User: The target is the HIRAN domain-containing protein from Cellulomonas.

Target sequence: MDPSSSTRMPGRLVPAGGGHVPVRVRGFIEDAAPARAQRSERGFAVVLARTEHDVVKVVDGATVLGYLPEAWSRVIDFELWSAEQAGEPALARAVLEGARGDRDLFVMLSWGRRRA

Starting nanobody: QVQLVESGGGLVQAGGSLRLSCAASGFTSGISYTAWFRRAPGKEREFVAYIFDSSGFTEYTDSVKGRFTISRDHAKNTVSLQMNSLRPEDTAVYYCAKVVWPGIDNYKYWGQGTRVTVSA

Predicted starting complex, target first:
Amino acid sequence: MDPSSSTRMPGRLVPAGGGHVPVRVRGFIEDAAPARAQRSERGFAVVLARTEHDVVKVVDGATVLGYLPEAWSRVIDFELWSAEQAGEPALARAVLEGARGDRDLFVMLSWGRRRA
Amino acid sequence: QVQLVESGGGLVQAGGSLRLSCAASGFTSGISYTAWFRRAPGKEREFVAYIFDSSGFTEYTDSVKGRFTISRDHAKNTVSLQMNSLRPEDTAVYYCAKVVWPGIDNYKYWGQGTRVTVSA
Repeated sequence: MDPSSSTRMPGRLVPAGGGHVPVRVRGFIEDAAPARAQRSERGFAVVLARTEHDVVKVVDGATVLGYLPEAWSRVIDFELWSAEQAGEPALARAVLEGARGDRDLFVMLSWGRRRA
Repeated sequence: QVQLVESGGGLVQAGGSLRLSCAASGFTSGISYTAWFRRAPGKEREFVAYIFDSSGFTEYTDSVKGRFTISRDHAKNTVSLQMNSLRPEDTAVYYCAKVVWPGIDNYKYWGQGTRVTVSA
């Protein structure tokens, strides 16, 4: 049970409290992204989903926006497993960055931090 | 040559304010992200705040929310950290860090730090 939310979020934020390390999503193409993702000036939530090949896909609704780099898939794996055990979607904050029409997608994660 | 230079540190009484600046030079255009970290005596470096340079999206560590504001000035190629309502526990060396993506790979740079001392 968490946060600050009286459960306004339908899933579990990964990492808890939001991350501060920008991780560039592989395979992202702005023109193919859903309109709401393209209009999100303040960032938005995405779902991180494990696949059978140790790759984490980045999902918005029914759309796969891209994939985390393999190294980051391993870094976040425990938190994704935890969310699965709790029956909750794993959510992460995402930011579109760059010149409009040619932006990239970043997922904010934690690097090297120990959770107390 | 790529450089980050912090400035604005000093001694201030609790309740006071300081404004730190991080001046970036030698960087090419492209996607970039700038963050402030701090290292208190005897402690490990911790995240304070970040900003994406184009979108302006920001976040802060919980202990500074409402007191610190990170901002950018594209014309001067600087990122600033306005620190209000300072407390003794904010005493630390403050570092700016920048991550850039000139292509597919990223590169991370650190400044040398600026010391902030908050006296009771």

Every structure and binding effect discussed here is computed, not measured. What does W101V do to the nanobody?

Model: W101V is predicted to impair binding. Trp101, in CDR3, lies against the target's Pro22, Arg24 and Phe106, and valine is probably too small to span that patch. The variant cannot be placed reliably on the target, and the start remains the working design.

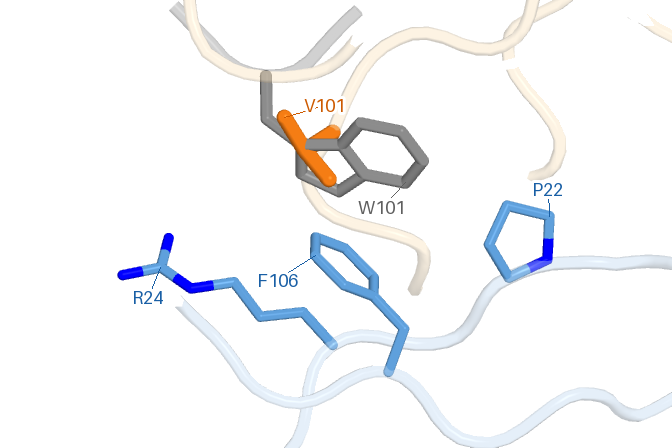
W101V beside target Pro22, Arg24 and Phe106, with the old side chain gray, the new one orange and target residues blue. Only one of the repeated predictions is pictured each time, with dashes for its possible hydrogen bonds; the discussion ignores those that don't recur across predictions.

User: What about F52V with S54T?

Model: The pair is predicted to bind far worse. In CDR2, Phe52 covers target Pro22, Val95, Glu97, Phe106 and Met108, while Ser54 hydrogen-bonds to Glu97. Losing the ring plausibly uncovers a largely hydrophobic surface, but there is no dependable pose, and neither replacement can be blamed alone.

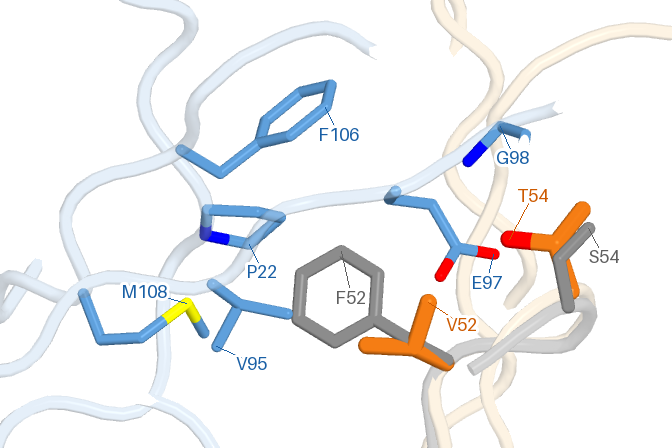
F52V and S54T overlaid on the earlier pose, near target Val95, Glu97 and Phe106.

User: And Y33Q with Y50L?

Model: Predicted binding is reduced. Tyr33, in CDR1, hydrogen-bonds to the backbone of target His20 and touches Pro22. Tyr50, in CDR2, rests on target His20 and Met108. The new contacts are uncertain, but smaller, nonaromatic side chains may enclose the histidine less well.

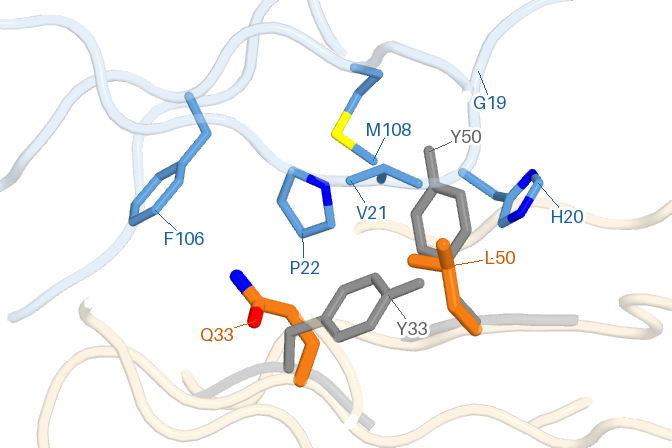
Y33Q and Y50L near target His20, Pro22 and Met108.

User: How does S55D fare?

Model: Its predicted effect is strongly negative. Ser55, in CDR2, hydrogen-bonds to target Glu97 through both backbone and side chain. No trustworthy pose emerges, but aspartate likely swaps a hydrogen-bond donor for a charge that repels the glutamate.

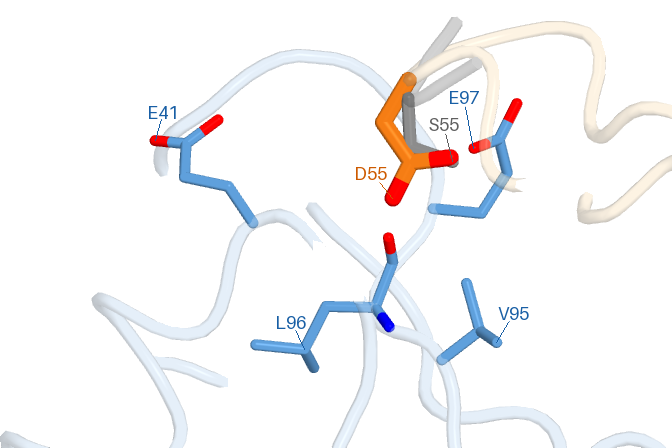
S55D overlaid on the earlier pose, near target Glu41 and Glu97.

User: What happens with G103K?

Model: Predicted binding is essentially unchanged. With either residue, this CDR3 position hydrogen-bonds to target Arg24 through its backbone, which may be why the added side chain matters little. The working design is still the start.

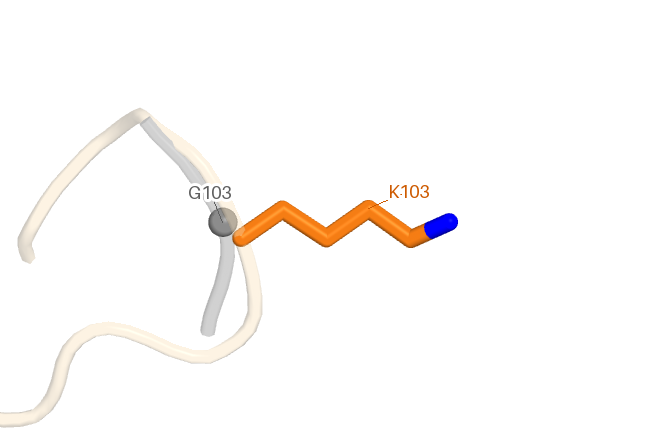
G103K, with no target residue near enough to draw.

User: What about V99I, N106T and K108Y together?

Model: This step is predicted to improve binding, and all three enter the working design. None of the original CDR3 residues holds a steady target contact. Ile99, one carbon larger than valine, now reaches target Pro22, while Thr106 and Tyr108 have no lasting partner. The added packing may help, though its share is not isolated.

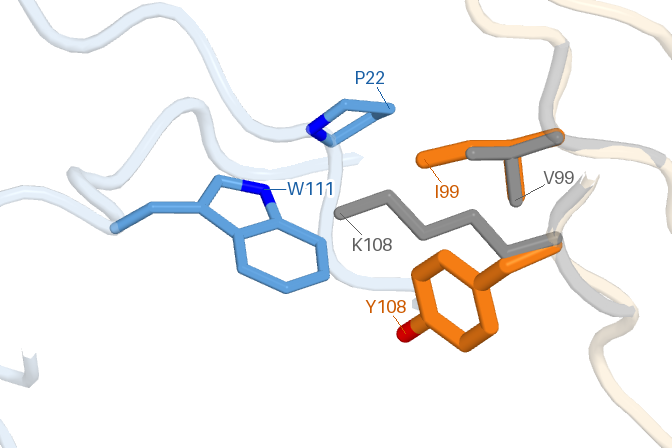
V99I and K108Y with target Pro22 and Trp111.

User: What does D53G do?

Model: It gives a far better predicted binder and is carried forward. Asp53, in CDR2, makes a backbone hydrogen bond to target Glu97, which Gly53 only grazes. Elsewhere, binder Tyr108 gains a hydrogen bond to target Trp72, while some packing against target Gly98, Asp104 and Met108 disappears. These contacts hardly explain so large a gain. Relief of repulsion from Glu97, or a more flexible loop, might.

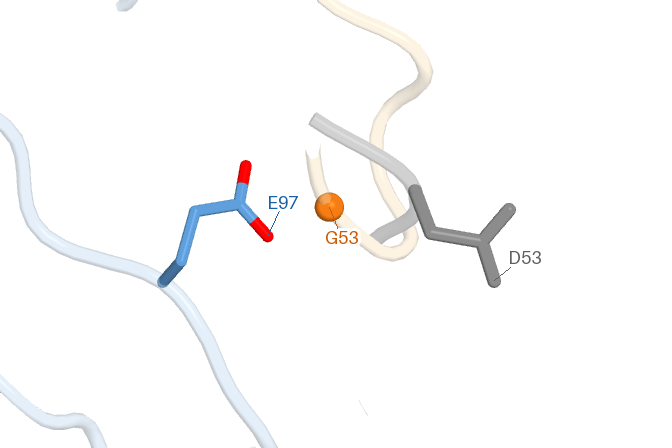
D53G beside target Glu97.

User: How about S55I, F57K and W101N?

Model: Predicted binding is greatly reduced. The nanobody shifts, and Ile55 touches target Glu41 in place of serine's hydrogen bond to Glu97. Binder position 57, also in CDR2, leaves Glu41 for target Val95 and a salt bridge with Glu97. Asn101 keeps none of tryptophan's contacts, and binder Gly103 loses its bond to target Arg24. The new salt bridge apparently cannot offset the losses.

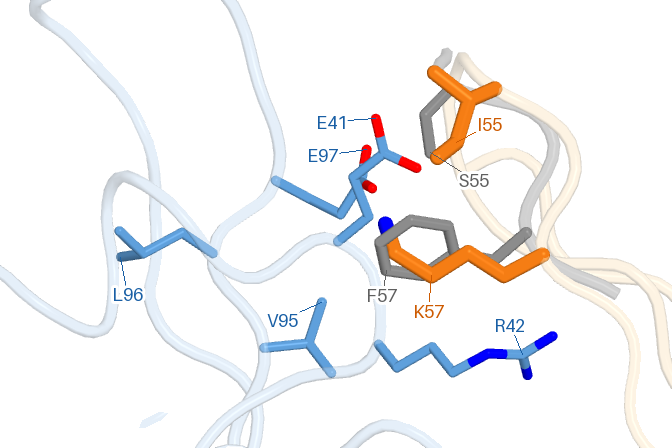
F57K and S55I near target Glu41, Val95 and Glu97.

User: And F52D, W101L and P102G?

Model: This combination is predicted to bind far worse. It removes both binder aromatics that share target Pro22 and Phe106, a likely cost, though the resulting arrangement is uncertain. Pro102 has no steady target contact, but glycine there could loosen CDR3.

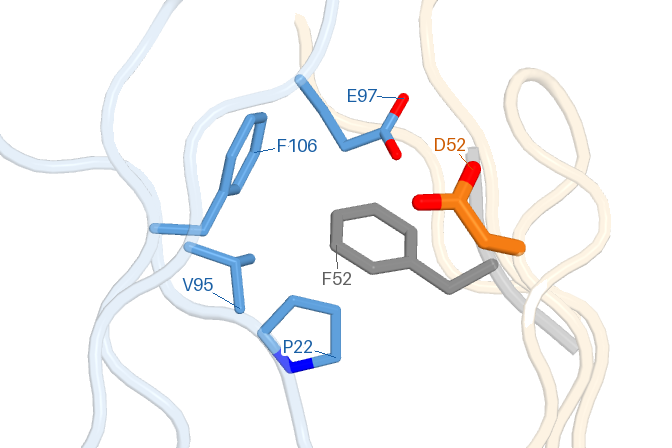
F52D overlaid on the earlier pose, near target Pro22, Glu97 and Phe106.

User: What comes of G53A, S55D and E59T?

Model: The predicted effect is strongly negative. This CDR2 step removes Glu59's salt bridge with target Arg93 and adds a methyl group near target Glu97, leaving no convincing pose. S55D was very damaging alone and may suffice to explain the result.

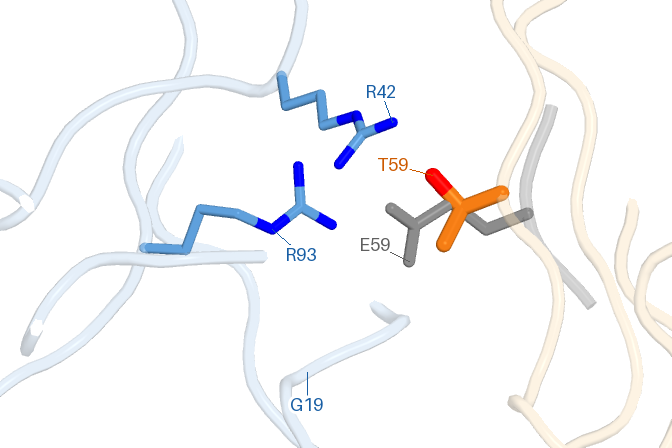
E59T near target Arg42 and Arg93.

User: What does Y50F change?

Model: Predicted binding stays about the same. Phenylalanine meets target His20 and Met108 as tyrosine does, suggesting that the ring matters more than the hydroxyl. The working design keeps Tyr50.

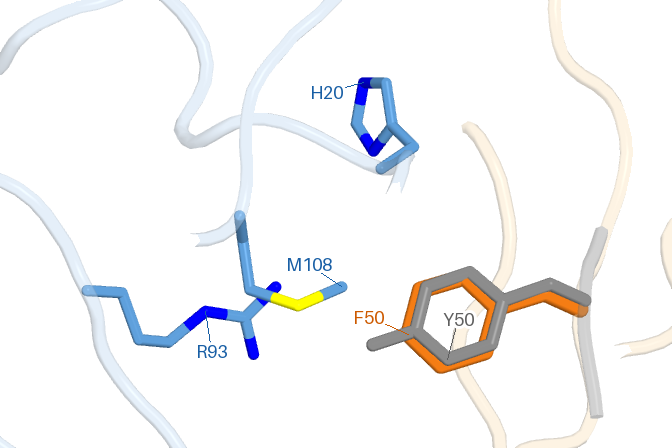
Y50F with target His20, Arg93 and Met108.

User: How do Y33D and I99Y fare?

Model: They make a much poorer predicted binder. Aspartate removes the ring and hydroxyl with which Tyr33 engages the target around His20 and Pro22. Ile99 only brushes target Val21 and Pro22 in the working design, yet tyrosine could crowd that space. Without a reliable pose, both explanations are tentative.

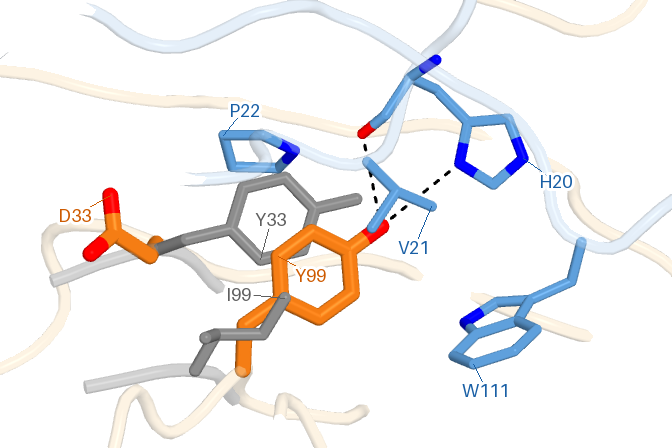
I99Y and Y33D near target His20, Val21 and Pro22.

User: What about F52E with G103F?

Model: These are predicted to impair binding severely. The variant's placement is unresolved, but Glu52 would bring a negative charge onto a mostly nonpolar patch beside target Glu97. Binder position 103 tolerated lysine and kept its backbone bond to target Arg24, so F52E is the likelier cause, though Phe103 may contribute.

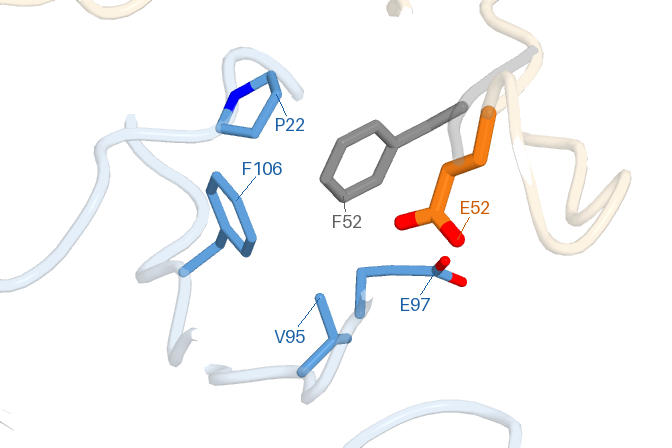
F52E overlaid on the earlier pose, near target Val95, Glu97 and Phe106.

User: And F52Y, G53N and W101D?

Model: Predicted binding is sharply reduced. Aspartate is unlikely to match tryptophan's broad contact with target Pro22, Arg24 and Phe106. Tyr52 and Asn53 also add polar bulk near target Glu97. The model finds no settled pose, and the three effects cannot be separated.

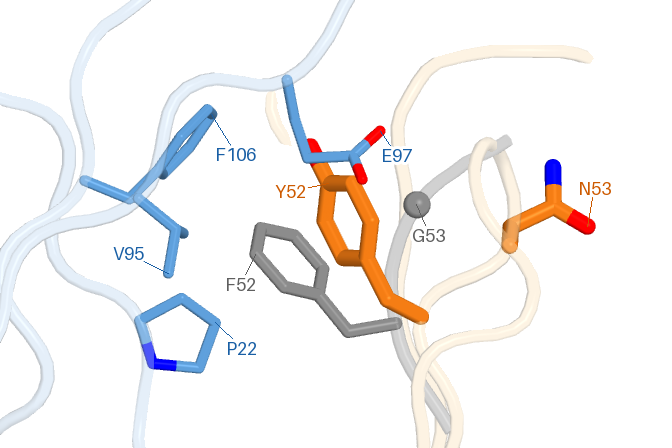
F52Y and G53N overlaid on the earlier pose, near target Val95, Glu97 and Phe106.

User: What happens with Y33F and F57Y?

Model: The variant is predicted to bind far worse. Phe33 still touches target His20 and Pro22 but cannot hydrogen-bond to the His20 backbone, and the ring at binder position 57 moves from target Glu41 to Val95. The binder also loses framework Phe37's contact with His20 and Ile104's backbone bond to target Arg24. The missing Tyr33 hydroxyl is a plausible cause, although F57Y may share the blame.

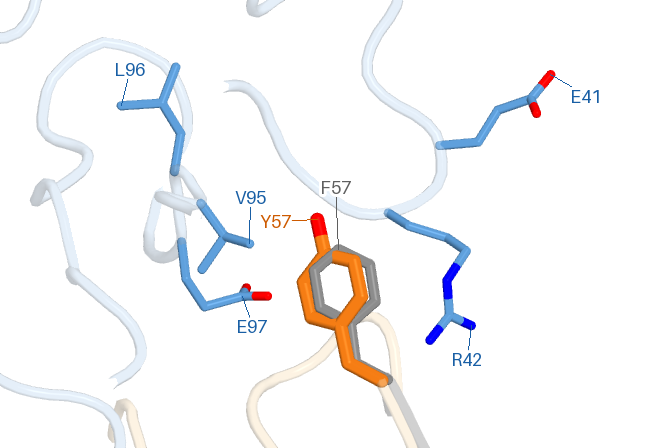
F57Y near target Glu41, Arg42 and Val95.

User: How about F57L with I104Y?

Model: Predicted binding is improved, and both replacements join the working design. Leu57 lies against target Arg42 and Arg93 instead of Glu41. In CDR3, Tyr104 trades isoleucine's backbone bond to target Arg24 for packing across Arg24, Val25, Arg26 and Pro69.

Binder Phe52 regains target Met108, Trp101 hydrogen-bonds to the target's Pro22 backbone, and Thr106 takes over from Tyr108 in bonding to target Trp72. Broader packing may explain the gain, but neither replacement earns the credit alone.

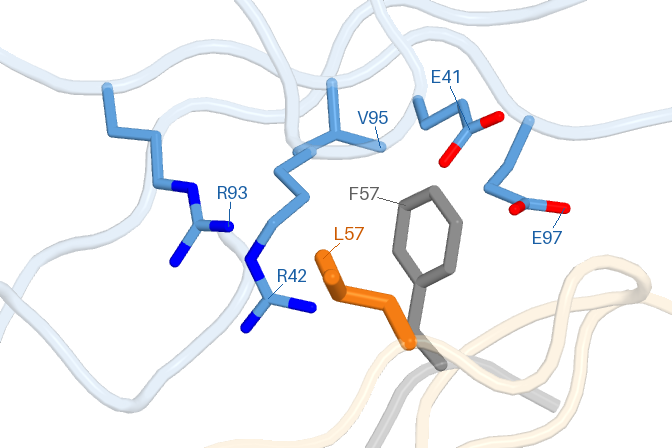
F57L near target Glu41, Arg42 and Arg93.

User: Which design ranks best overall, and what does this target want?

Model: The best is the current working design, carrying D53G, F57L, V99I, I104Y, N106T and K108Y. It is predicted to bind far better than the start, with a confidently modelled interface.

Final sequence: QVQLVESGGGLVQAGGSLRLSCAASGFTSGISYTAWFRRAPGKEREFVAYIFGSSGLTEYTDSVKGRFTISRDHAKNTVSLQMNSLRPEDTAVYYCAKIVWPGYDTYYYWGQGTRVTVSA

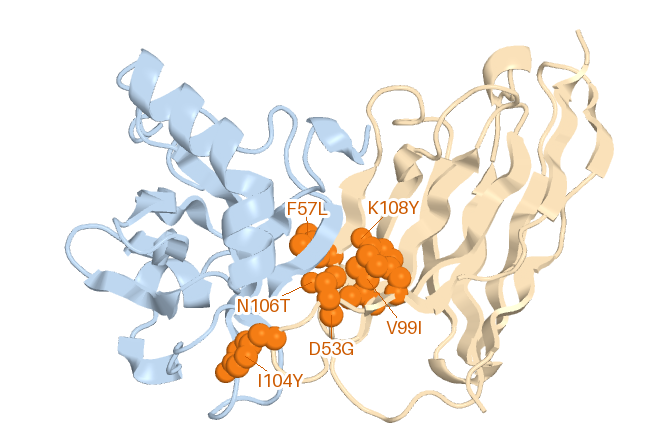
The final complex, with the target pale blue, the binder pale orange and side chains that differ from the start as orange spheres.

The predictions favor aromatic cover over the target's strands: binder Phe52 and Trp101 on target Pro22 and Phe106, and binder Tyr33, hydroxyl included, at target His20. Framework Phe37 and Phe47 also meet that histidine, as does either tyrosine or phenylalanine at binder position 50.

Around this core, they favor small, neutral residues near target Glu97, namely Gly53 and the hydrogen-bond donors Ser54 and Ser55. Binder Leu57 and Glu59 suit target Arg42 and Arg93, offering packing and opposite charge. In CDR3, Tyr104 broadens the interface, while Thr106 and Tyr108 hydrogen-bond to target Trp72 and Trp111, respectively, though these three were only changed in groups.

The clearest things to avoid are aspartate at binder position 53 or 55 and a small side chain at 101. Combined steps also argue against replacing Phe52 or Tyr33, even with a similar ring.